# Antibody Fv design against a phage recombinase

The target was a putative RecA/RadA family phage recombinase from Chryseobacterium sp. 7, possibly a single domain of it.

Target sequence: MKNYIEKGEFLHTVLEDTVKGGDLVIKEDTIGVAVSDGNGIDLCAIAVEGVFELPKATGVALSQGKKAYFISADKTVTGVASGNTLIGYVWETADATNPVVRVKIG

Starting Fv: VH: QVQLKESGPGLVAPSQSLSITCTVSGFSRTLSVVNWVRQPPGKGLEWLGMIWYNDKKYYNSALKSRLSISKDNSKSQVFLKMNSLHTDDTARYYCARKDTSNADYWGQGTTLTVSS VL: DIQMTQSPASLSASVGETVTITCRASGNTDKDVAWYQQKQGKSPQLLVYYADKLEDGVPSRFSGSGSGTQYSLKINSLQPEDFGSYYCQHNGANSQTFGGGTKLEIK

Co-folded model of the target and the binder:
């Protein structure tokens, strides 16, 4: 196979110094999770596939298998589509007071 | 292992204030919700309030005027303050933490006695 | 705040029996209901979250059910280690409320 490059699990890009490892990152239309802190200079990896534990919006229960959306202003996961970005699917039910939710990306 | 330990004054006079500290030790996570719950001797559980990872706070509406919850992430501590104590505030006070999945961890609780 | 009316307040049963504890909410809780077990002298432990999801490590003889304002905890084939107190809890967005509790005694 002469056109195979790599598995495509990671996208390398420059991340701003406000980005911390583990943060949900939206690069153009691509959804990923930062592998390391950004510094605005060096290439960093974002993981574009996998199940990740992300901050959940306060007071929402998220059921397994439902679509997961990201609130950019809060940097949290919600089930509400309007005004938010689809990032994947809820991997495990998170009740209303769970501070995190597991989300499948990719 | 995450472990929680409540520490407080044990005995306090009526009309005084309570301050209890919940110290989190073991494997630390930054995203959490900490709840405060009390249980009078021989009675049921009563929720007091909670503090979220983003400093949002919620209180039992019947007790809200007397309660204050805060945290210090650098020390892995959560604080409960309660003013104007009555003898009815005698109870075991627990902190409980969620920081992954839906599981929570509870401290052993610390007893507060309000007596003159 | 949502009020949780739990019944019965106390219950005696023999090993091997099936028991059911109920909670009624004063308003729709959208399955934001949890069940806790508290053994004598111990801290509460989560059994069920989101009305019917069993917490990891909890024996399958425990099950939760319900929606809207009516919720139940069922314990099949009661074991000696199941005695203690049980609490339902509204696990709400802005507040939480425990039911009054059920003391389960094994004969």
């Amino acid at each position: 196979m002469k056109n195979y490059i790599e598995k495509g699990e990671f996208l390398h890009t420059v991340l701003e110094d406000t980005v911390k490892g583990g943060d949900l990152v939206i690069k153009e239309d691509t959804i990923g999770v930062a592998v390391s802190d950004g510094n605005g200079i060096d290439l960093c990896a974002i993981a574009v596939e996998g199940v990740f534990e992300l901050p959940k919006a306060t007071g929402v229960a998220l059921s397994q298998g439902k679509k997961a959306y990201f609130i950019s202003a809060d940097k949290t996961v919600t089930g509400v589509a309007s005004g938010n970005t689809l990032i994947g699917y809820v991997w495990e039910t998170a009740d209303a007071t769970n501070p995190v939710v597991r989300v499948k990306i990719g | 292992q995450v472990q929680l330990k409540e520490s407080g004054p044990g005995l306090v006079a009526p009309s005084q204030s309570l301050s209890i500290t919940c110290t989190v030790s073991g494997f630390s996570r930054t995203l959490s919700v900490v709840n405060w719950v009390r249980q009078p001797p021989g009675k049921g559980l009563e929720w007091l309030g909670m503090i979220w990872y983003n400093d949002k706070k919620y209180y039992n509406s019947a007790l809200k005027s007397r309660l204050s919850i805060s945290k210090d992430n650098s020390k892995s501590q959560v604080f409960l303050k309660m003013n104007s104590l009555h003898t009815d505030d005698t109870a075991r006070y627990y902190c409980a933490r969620k920081d992954t999945s839906n599981a929570d961890y509870w401290g052993q609780g610390t007893t507060l006695t309000v007596s003159s | 705040d949502i009020q949780m009316t739990q019944s019965p307040a106390s219950l005696s049963a023999s090993v091997g029996e099936t028991v059911t504890i109920t909670c009624r909410a004063s308003g729709n809780t959208d399955k934001d209901v949890a069940w806790y077990q508290q053994k004598q002298g111990k801290s509460p432990q989560l059994l069920v979250y989101y009305a019917d999801k069993l917490e990891d490590g909890v024996p399958s003889r425990f099950s939760g059910s319900g929606s809207g304002t009516q919720y139940s905890l069922k314990i099949n084939s009661l074991q000696p280690e199941d005695f203690g107190s049980y609490y339902c809890q509204h696990n709400g967005a802005n507040s939480q409320t425990f039911g009054g509790g059920t003391k389960l005694e094994i004969k």

All structures and binding changes here were computed, and none was observed experimentally. Numbering is sequential along each chain; H: and L: mark the binder's heavy and light chains, and unprefixed residues are the target's.

## The heavy-chain loops and their light-chain neighbours

The first candidate combined H:Leu31Tyr, H:Trp52Ile and H:Thr100Arg. H:Leu31 had rested on Pro55 and Val100, H:Trp52 on Thr58, Thr97 and Asn98, and H:Thr100 had hydrogen-bonded to Glu53 and Arg102. Predicted affinity was about unchanged, so the starting design remained the current lead. The tyrosine kept the leucine's partners, the isoleucine reached only Thr58, and the arginine sat near the like-charged Arg102. Gains and losses may have cancelled.

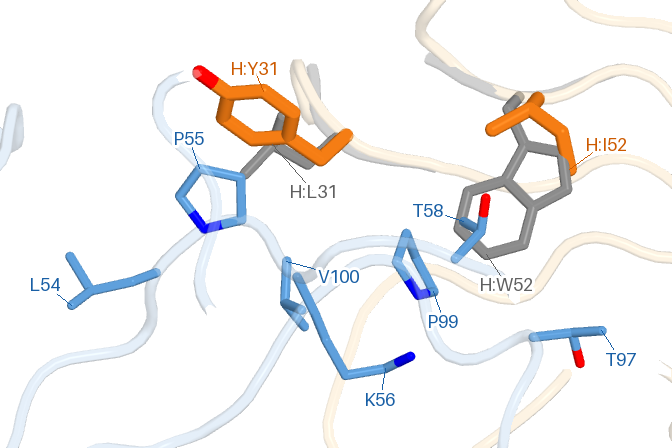
H:Trp52Ile and H:Leu31Tyr near Pro55, Thr58 and Val100, with old side chains gray, new ones orange and target residues blue. Only one of the repeated predictions is pictured each time, with dashes for its possible hydrogen bonds; some don't hold up in repeat predictions, and the text doesn't count them.

Next came H:Val33Phe, H:Tyr53Pro and H:Tyr58Lys. H:Val33 and H:Tyr53 had lain against Pro99, the latter also bonding to the Lys56 backbone, while H:Tyr58 grazed Thr58. The set was expected to weaken binding greatly, and no reliable pose emerged. Crowding by phenylalanine or loop distortion by proline could have been responsible.

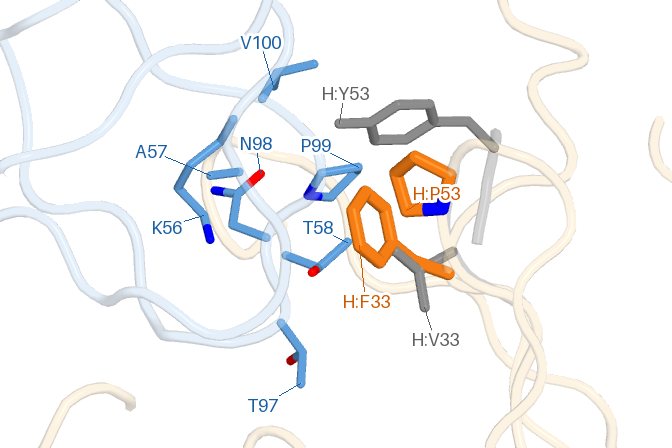
H:Tyr53Pro and H:Val33Phe near Lys56 and Pro99, overlaid on the earlier pose.

H:Val33Thr was then tried with L:Asp32Glu and L:Gln96Leu. The valine had touched Pro99; the aspartate had only brushed Ala61 and Ala96, and the glutamine Thr97. The model showed a gain in affinity, making this the current lead. H:Thr33 bonded to the Thr97 backbone, L:Leu96 packed against Thr97, and L:Glu32 met Ala61, though L:Asn91 lost its bond to Asp95. Holding Thr97 from both chains plausibly helped, but no replacement was isolated.

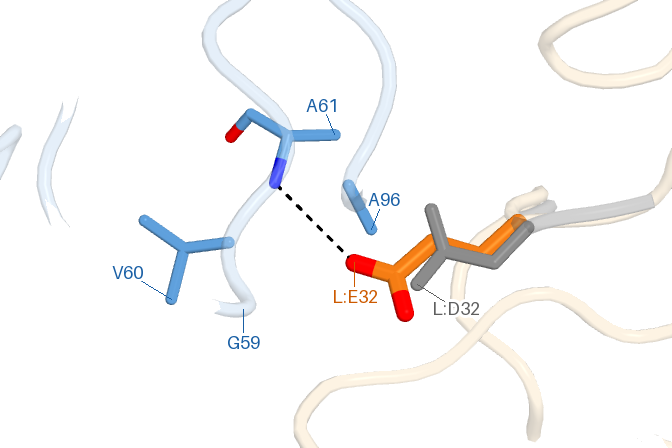
L:Asp32Glu beside Ala61 and Ala96.

H:Leu31Tyr was tested alone, at the position resting on Pro55 and Val100. It increased predicted affinity and was carried forward. The partners stayed the same, so the broad ring probably covered this nonpolar patch more fully.

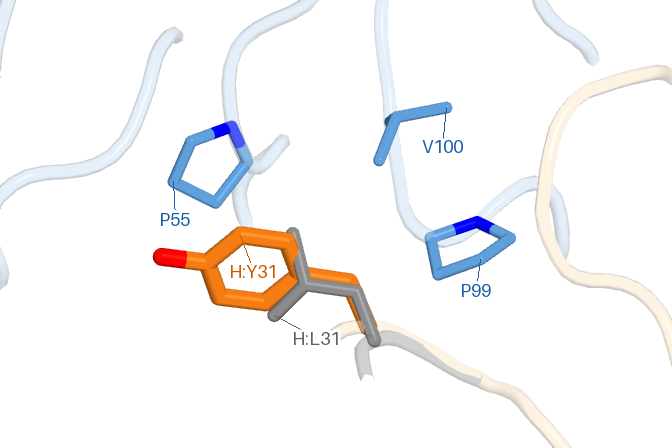
H:Leu31Tyr against Pro55, Pro99 and Val100.

H:Tyr53Asn replaced a ring that lay on Pro55 and Pro99 and bonded to the Lys56 backbone. Binding was expected to weaken sharply, and the binder could not be placed with confidence. Asparagine was probably too short to keep both the packing and the bond.

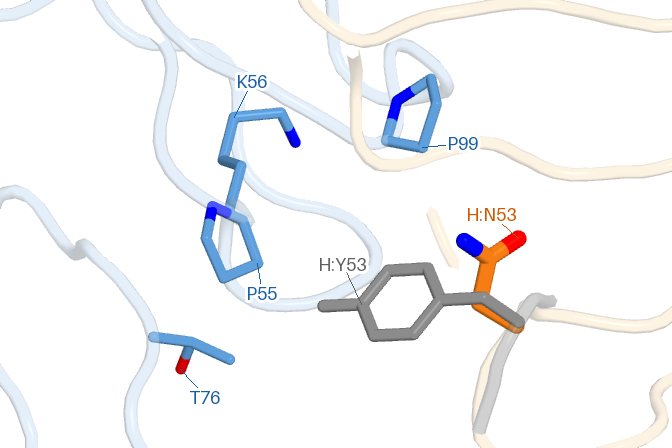
H:Tyr53Asn near Pro55, Lys56 and Pro99, overlaid on the earlier pose.

Another candidate carried H:Thr33Tyr, H:Trp52Ser and H:Lys98Gln. H:Thr33 and H:Lys98 had both bonded to Thr97, the lysine also forming a salt bridge with Asp95, while H:Trp52 covered Thr58 and Thr97 to Pro99. It showed a large predicted loss against the current lead, with no dependable pose. Several holds on one target loop had been altered together, so their shares were unclear.

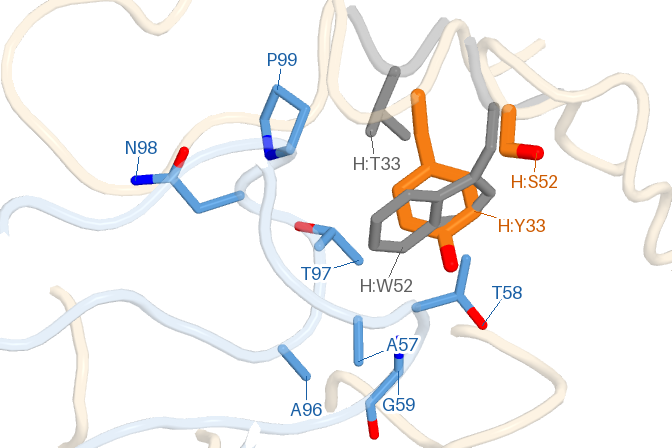
H:Trp52Ser and H:Thr33Tyr near Thr58, Thr97 and Pro99, overlaid on the earlier pose.

H:Trp52Thr changed the same tryptophan, alongside L:Tyr49Asn at a framework residue that leaned on Thr93. The pair greatly decreased computed affinity and left the pose uncertain. Exchanging two rings for small polar groups presumably gave up too much packing.

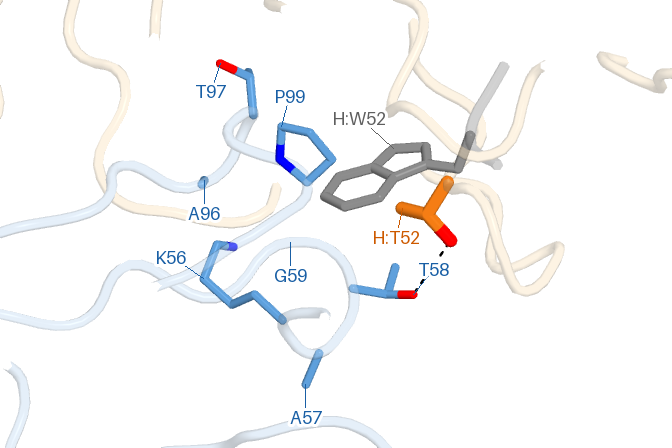
H:Trp52Thr near Thr58, Thr97 and Pro99.

H:Asn102Arg replaced a residue bonded to Asn98 and to the backbones of Thr93 and Asp95. It was expected to weaken binding severely, and no trustworthy pose was found. Despite the nearby negative charge, arginine probably could not fit where the compact amide had.

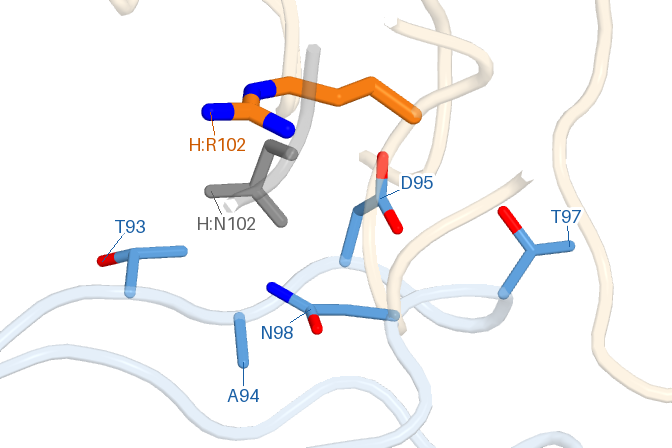
H:Asn102Arg near Thr93, Asp95 and Asn98, overlaid on the earlier pose.

## The edges of the site

L:Glu32Asp restored the starting residue and was paired with L:Lys53Asn. The glutamate had touched Ala61, and the lysine had skimmed Thr93. The candidate gained predicted affinity and became the current lead. L:Asp32 lay against Asp95 and bonded to the Ala96 backbone, while L:Asn53 made no lasting contact. H:Trp52 also reached Ala96, and L:Asn91 packed against Thr97. A closer fit may have outweighed the repulsion between the aspartates, though neither replacement could be credited alone.

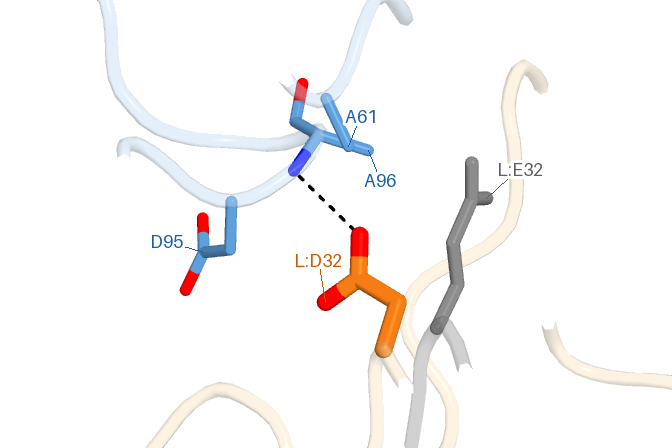
L:Glu32Asp near Ala61, Asp95 and Ala96.

H:Ser32Tyr enlarged a residue that only grazed Pro99. Predicted affinity stayed about level, and the replacement was not kept. The ring added no real contact, while H:Arg29 lost its salt bridge to Glu53 and H:Tyr53 its hold on Lys56 and Pro99. The contacts did not explain why those losses were tolerated.

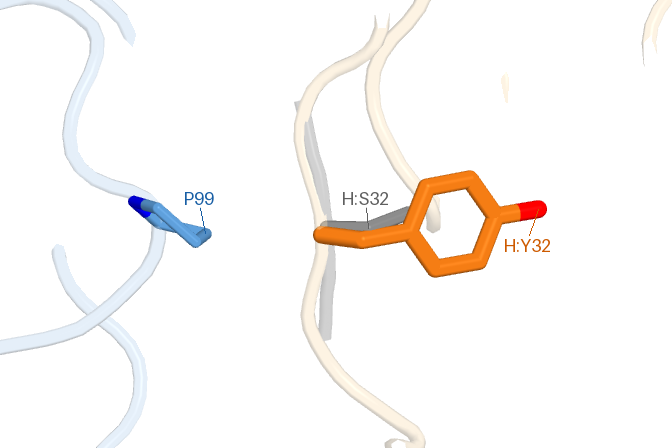
H:Ser32Tyr beside Pro99.

## Around the Asp95 to Pro99 loop

H:Trp52Ile returned, with H:Thr100Tyr. The tryptophan now spanned Thr58 and Ala96 to Pro99, and the threonine bonded to Glu53. The pair was expected to weaken binding greatly and gave no reliable pose. Since isoleucine had been tolerated in the first candidate, the tyrosine or the changed background probably contributed.

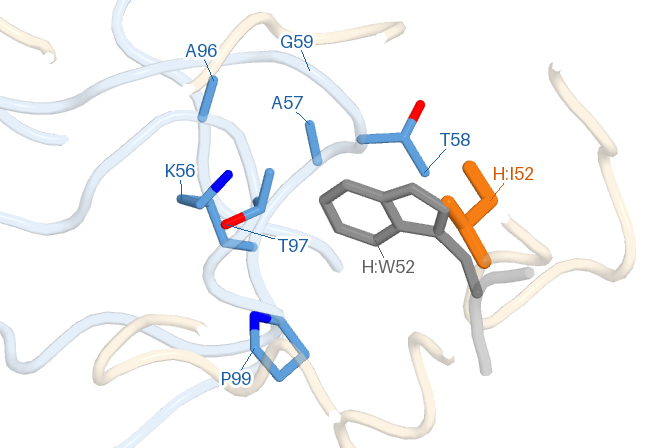
H:Trp52Ile near Thr58, Ala96 and Thr97, overlaid on the earlier pose.

H:Tyr53Asn was combined with H:Lys98Asn. The tyrosine had held Pro55, Lys56 and Pro99; the lysine had paired with Asp95, bonded to Thr97 and lain along Asn98 and Pro99. The model showed a steep loss in affinity and no settled pose. H:Tyr53Asn had done as much alone, so the cost of losing the salt bridge remained unknown.

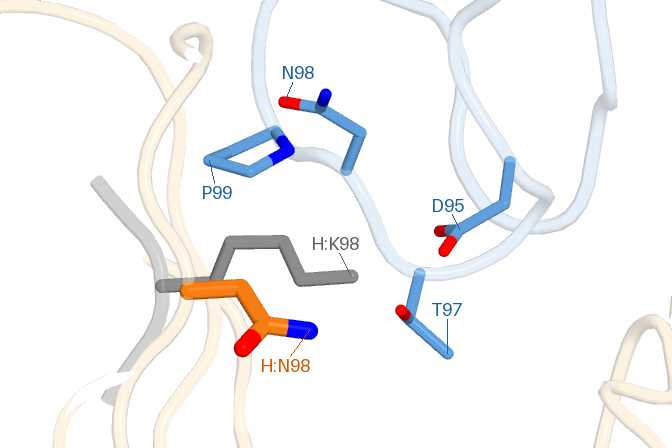
H:Lys98Asn near Asp95, Thr97 and Pro99, overlaid on the earlier pose.

L:Tyr50Pro replaced a side chain that bonded to Ser63 and rested on Thr93. It greatly decreased predicted affinity, leaving the placement unresolved. Proline lacks both the hydroxyl and the aromatic face, and may also have bent the loop.

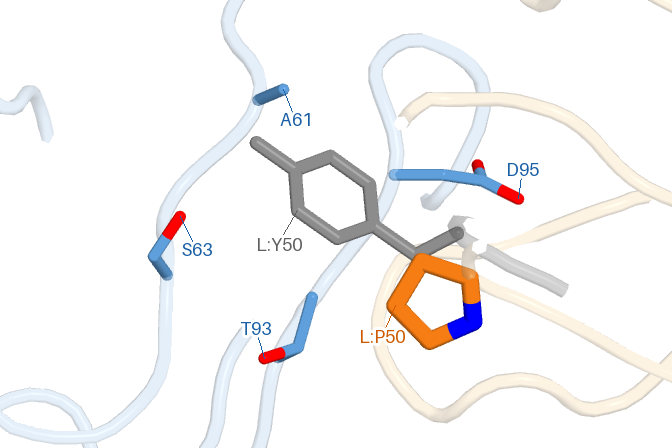
L:Tyr50Pro near Ser63 and Thr93, overlaid on the earlier pose.

## The nonpolar patch and the rim

H:Tyr31Gln, H:Ser101Met and L:Ala93Pro came together. H:Tyr31 had covered Pro55 and Val100, H:Ser101 had lightly touched Glu53, Glu92, Asn98 and Val100, and L:Ala93 had sat on Gly59. Binding was expected to be far weaker, with no credible pose. A polar amide on the nonpolar patch was one possible cause, as were crowding and backbone strain.

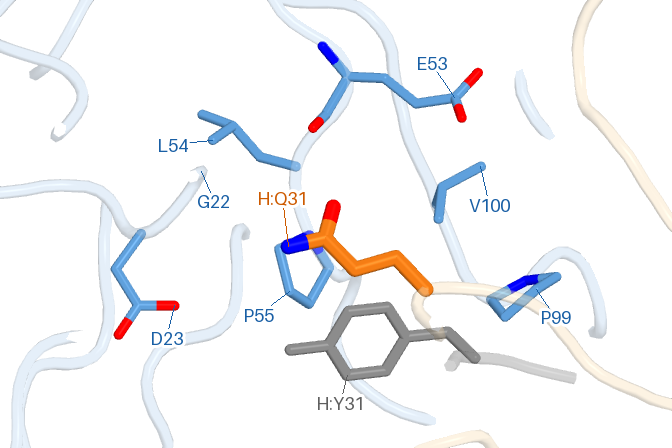
H:Tyr31Gln near Pro55 and Val100.

The next candidate carried H:Ser32Gln, L:Asp32Phe and L:Leu96Phe. The serine had brushed Pro99, the aspartate had met Asp95 and the Ala96 backbone, and the leucine had packed against Thr97. It showed a predicted loss relative to the current lead. H:Gln32 still hardly reached Pro99, L:Phe96 stayed on Thr97, and L:Phe32 spread over Ala61, Thr93 and Asp95 without the backbone bond. L:Asn91 shifted from Thr97 to Asp95 and L:Ala93 left Gly59, suggesting that the added bulk displaced neighbours.

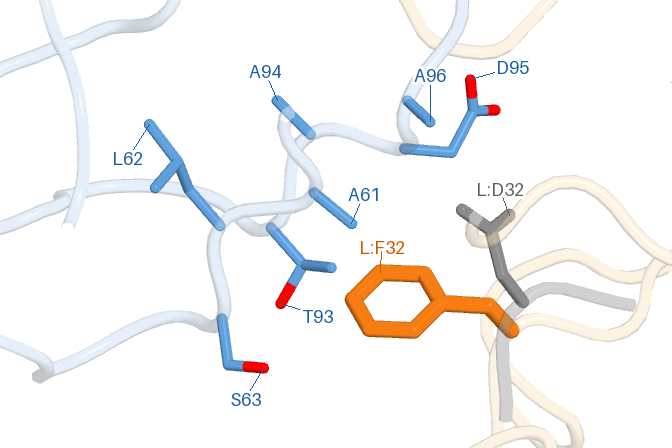
L:Asp32Phe near Ala61, Thr93 and Asp95.

## The CDR-H2 aromatics

H:Tyr53Gln was tried with H:Tyr58Ala and H:Asp99Glu. H:Tyr53 had held Pro55, Lys56 and Pro99, H:Tyr58 had bonded to Thr58, and H:Asp99 had skirted Pro99 and Val100. Computed affinity decreased greatly, and the pose was unreliable. This fitted a need for the ring at H:53, without isolating it.

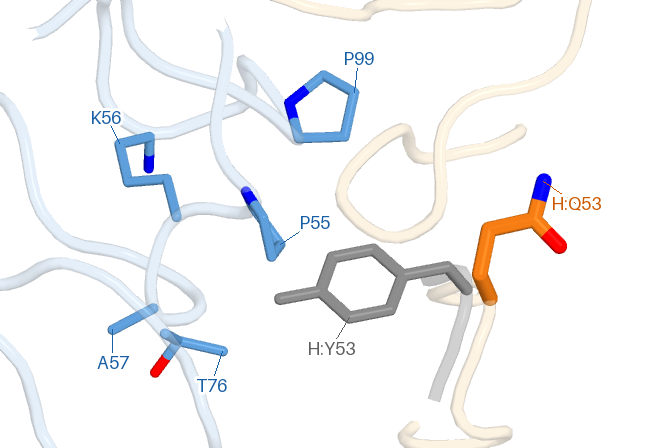
H:Tyr53Gln near Pro55, Lys56 and Pro99, overlaid on the earlier pose.

H:Trp52Tyr, H:Thr100Lys and L:Asn91Lys altered, respectively, the cover over Thr58 and Ala96 to Pro99, the bond to Glu53, and a contact with Thr97. They were expected to weaken binding sharply and yielded no dependable pose. The smaller ring or either long, charged lysine might have disturbed the fit.

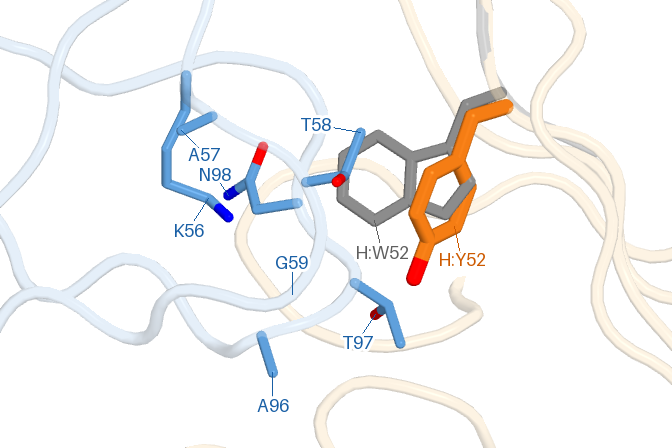
H:Trp52Tyr near Thr58, Thr97 and Asn98, overlaid on the earlier pose.

H:Trp52Thr was tested alone, removing the ring from Thr58 and Ala96 to Pro99. The model showed a large loss in affinity and could not place the binder confidently. Threonine was probably too small to bridge the two target loops, even partly as isoleucine may have done in the first candidate.

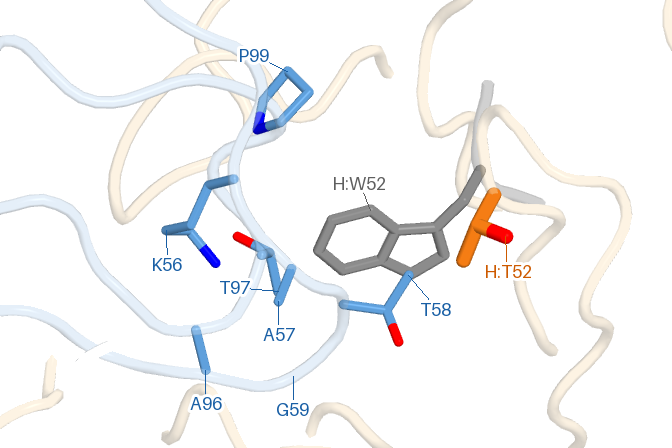
H:Trp52Thr near Thr58, Thr97 and Pro99, overlaid on the earlier pose.

## What the target wants from a binder

The best design carried H:Leu31Tyr, H:Val33Thr, L:Lys53Asn and L:Gln96Leu. It was predicted to bind far better than the start, with a confidently modelled interface.

Its sequence: VH: QVQLKESGPGLVAPSQSLSITCTVSGFSRTYSTVNWVRQPPGKGLEWLGMIWYNDKKYYNSALKSRLSISKDNSKSQVFLKMNSLHTDDTARYYCARKDTSNADYWGQGTTLTVSS VL: DIQMTQSPASLSASVGETVTITCRASGNTDKDVAWYQQKQGKSPQLLVYYADNLEDGVPSRFSGSGSGTQYSLKINSLQPEDFGSYYCQHNGANSLTFGGGTKLEIK

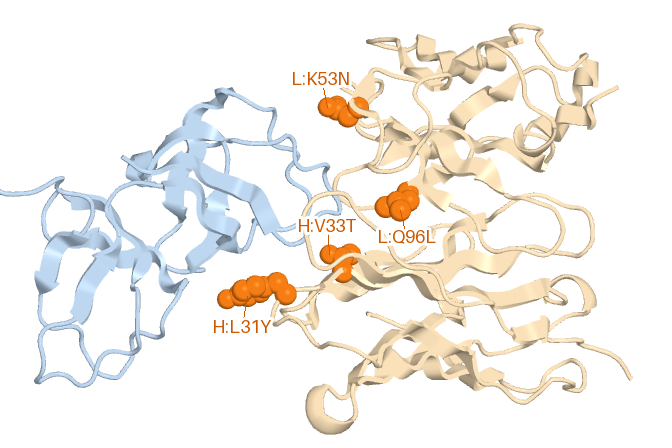
The whole complex, with the target pale blue, the binder pale orange and side chains differing from the start as orange spheres.

The predictions favored aromatic cover over the target's prolines and adjoining loops: H:Tyr31 on Pro55 and Val100, H:Tyr53 on Pro55 and Pro99 with a bond to Lys56, and H:Trp52 across Thr58 and Ala96 to Pro99. Single replacements also supported L:Tyr50 at Ser63 and Thr93, and a compact polar residue at H:102, whose asparagine ended up bonded to Glu92.

On less direct evidence, they favored surrounding Thr97 with a small hydrogen-bonding residue at H:33, leucine at L:96 and lysine at H:98, which also paired with Asp95. H:Arg29 and H:Thr100 held Glu53, and aspartate suited L:32 despite the neighbouring charge.

They argued against small polar residues at H:52 or H:53, arginine at H:102 and proline at L:50. Phenylalanines at L:32 and L:96 fared worse when tried together, and enlarging H:32 brought no predicted benefit.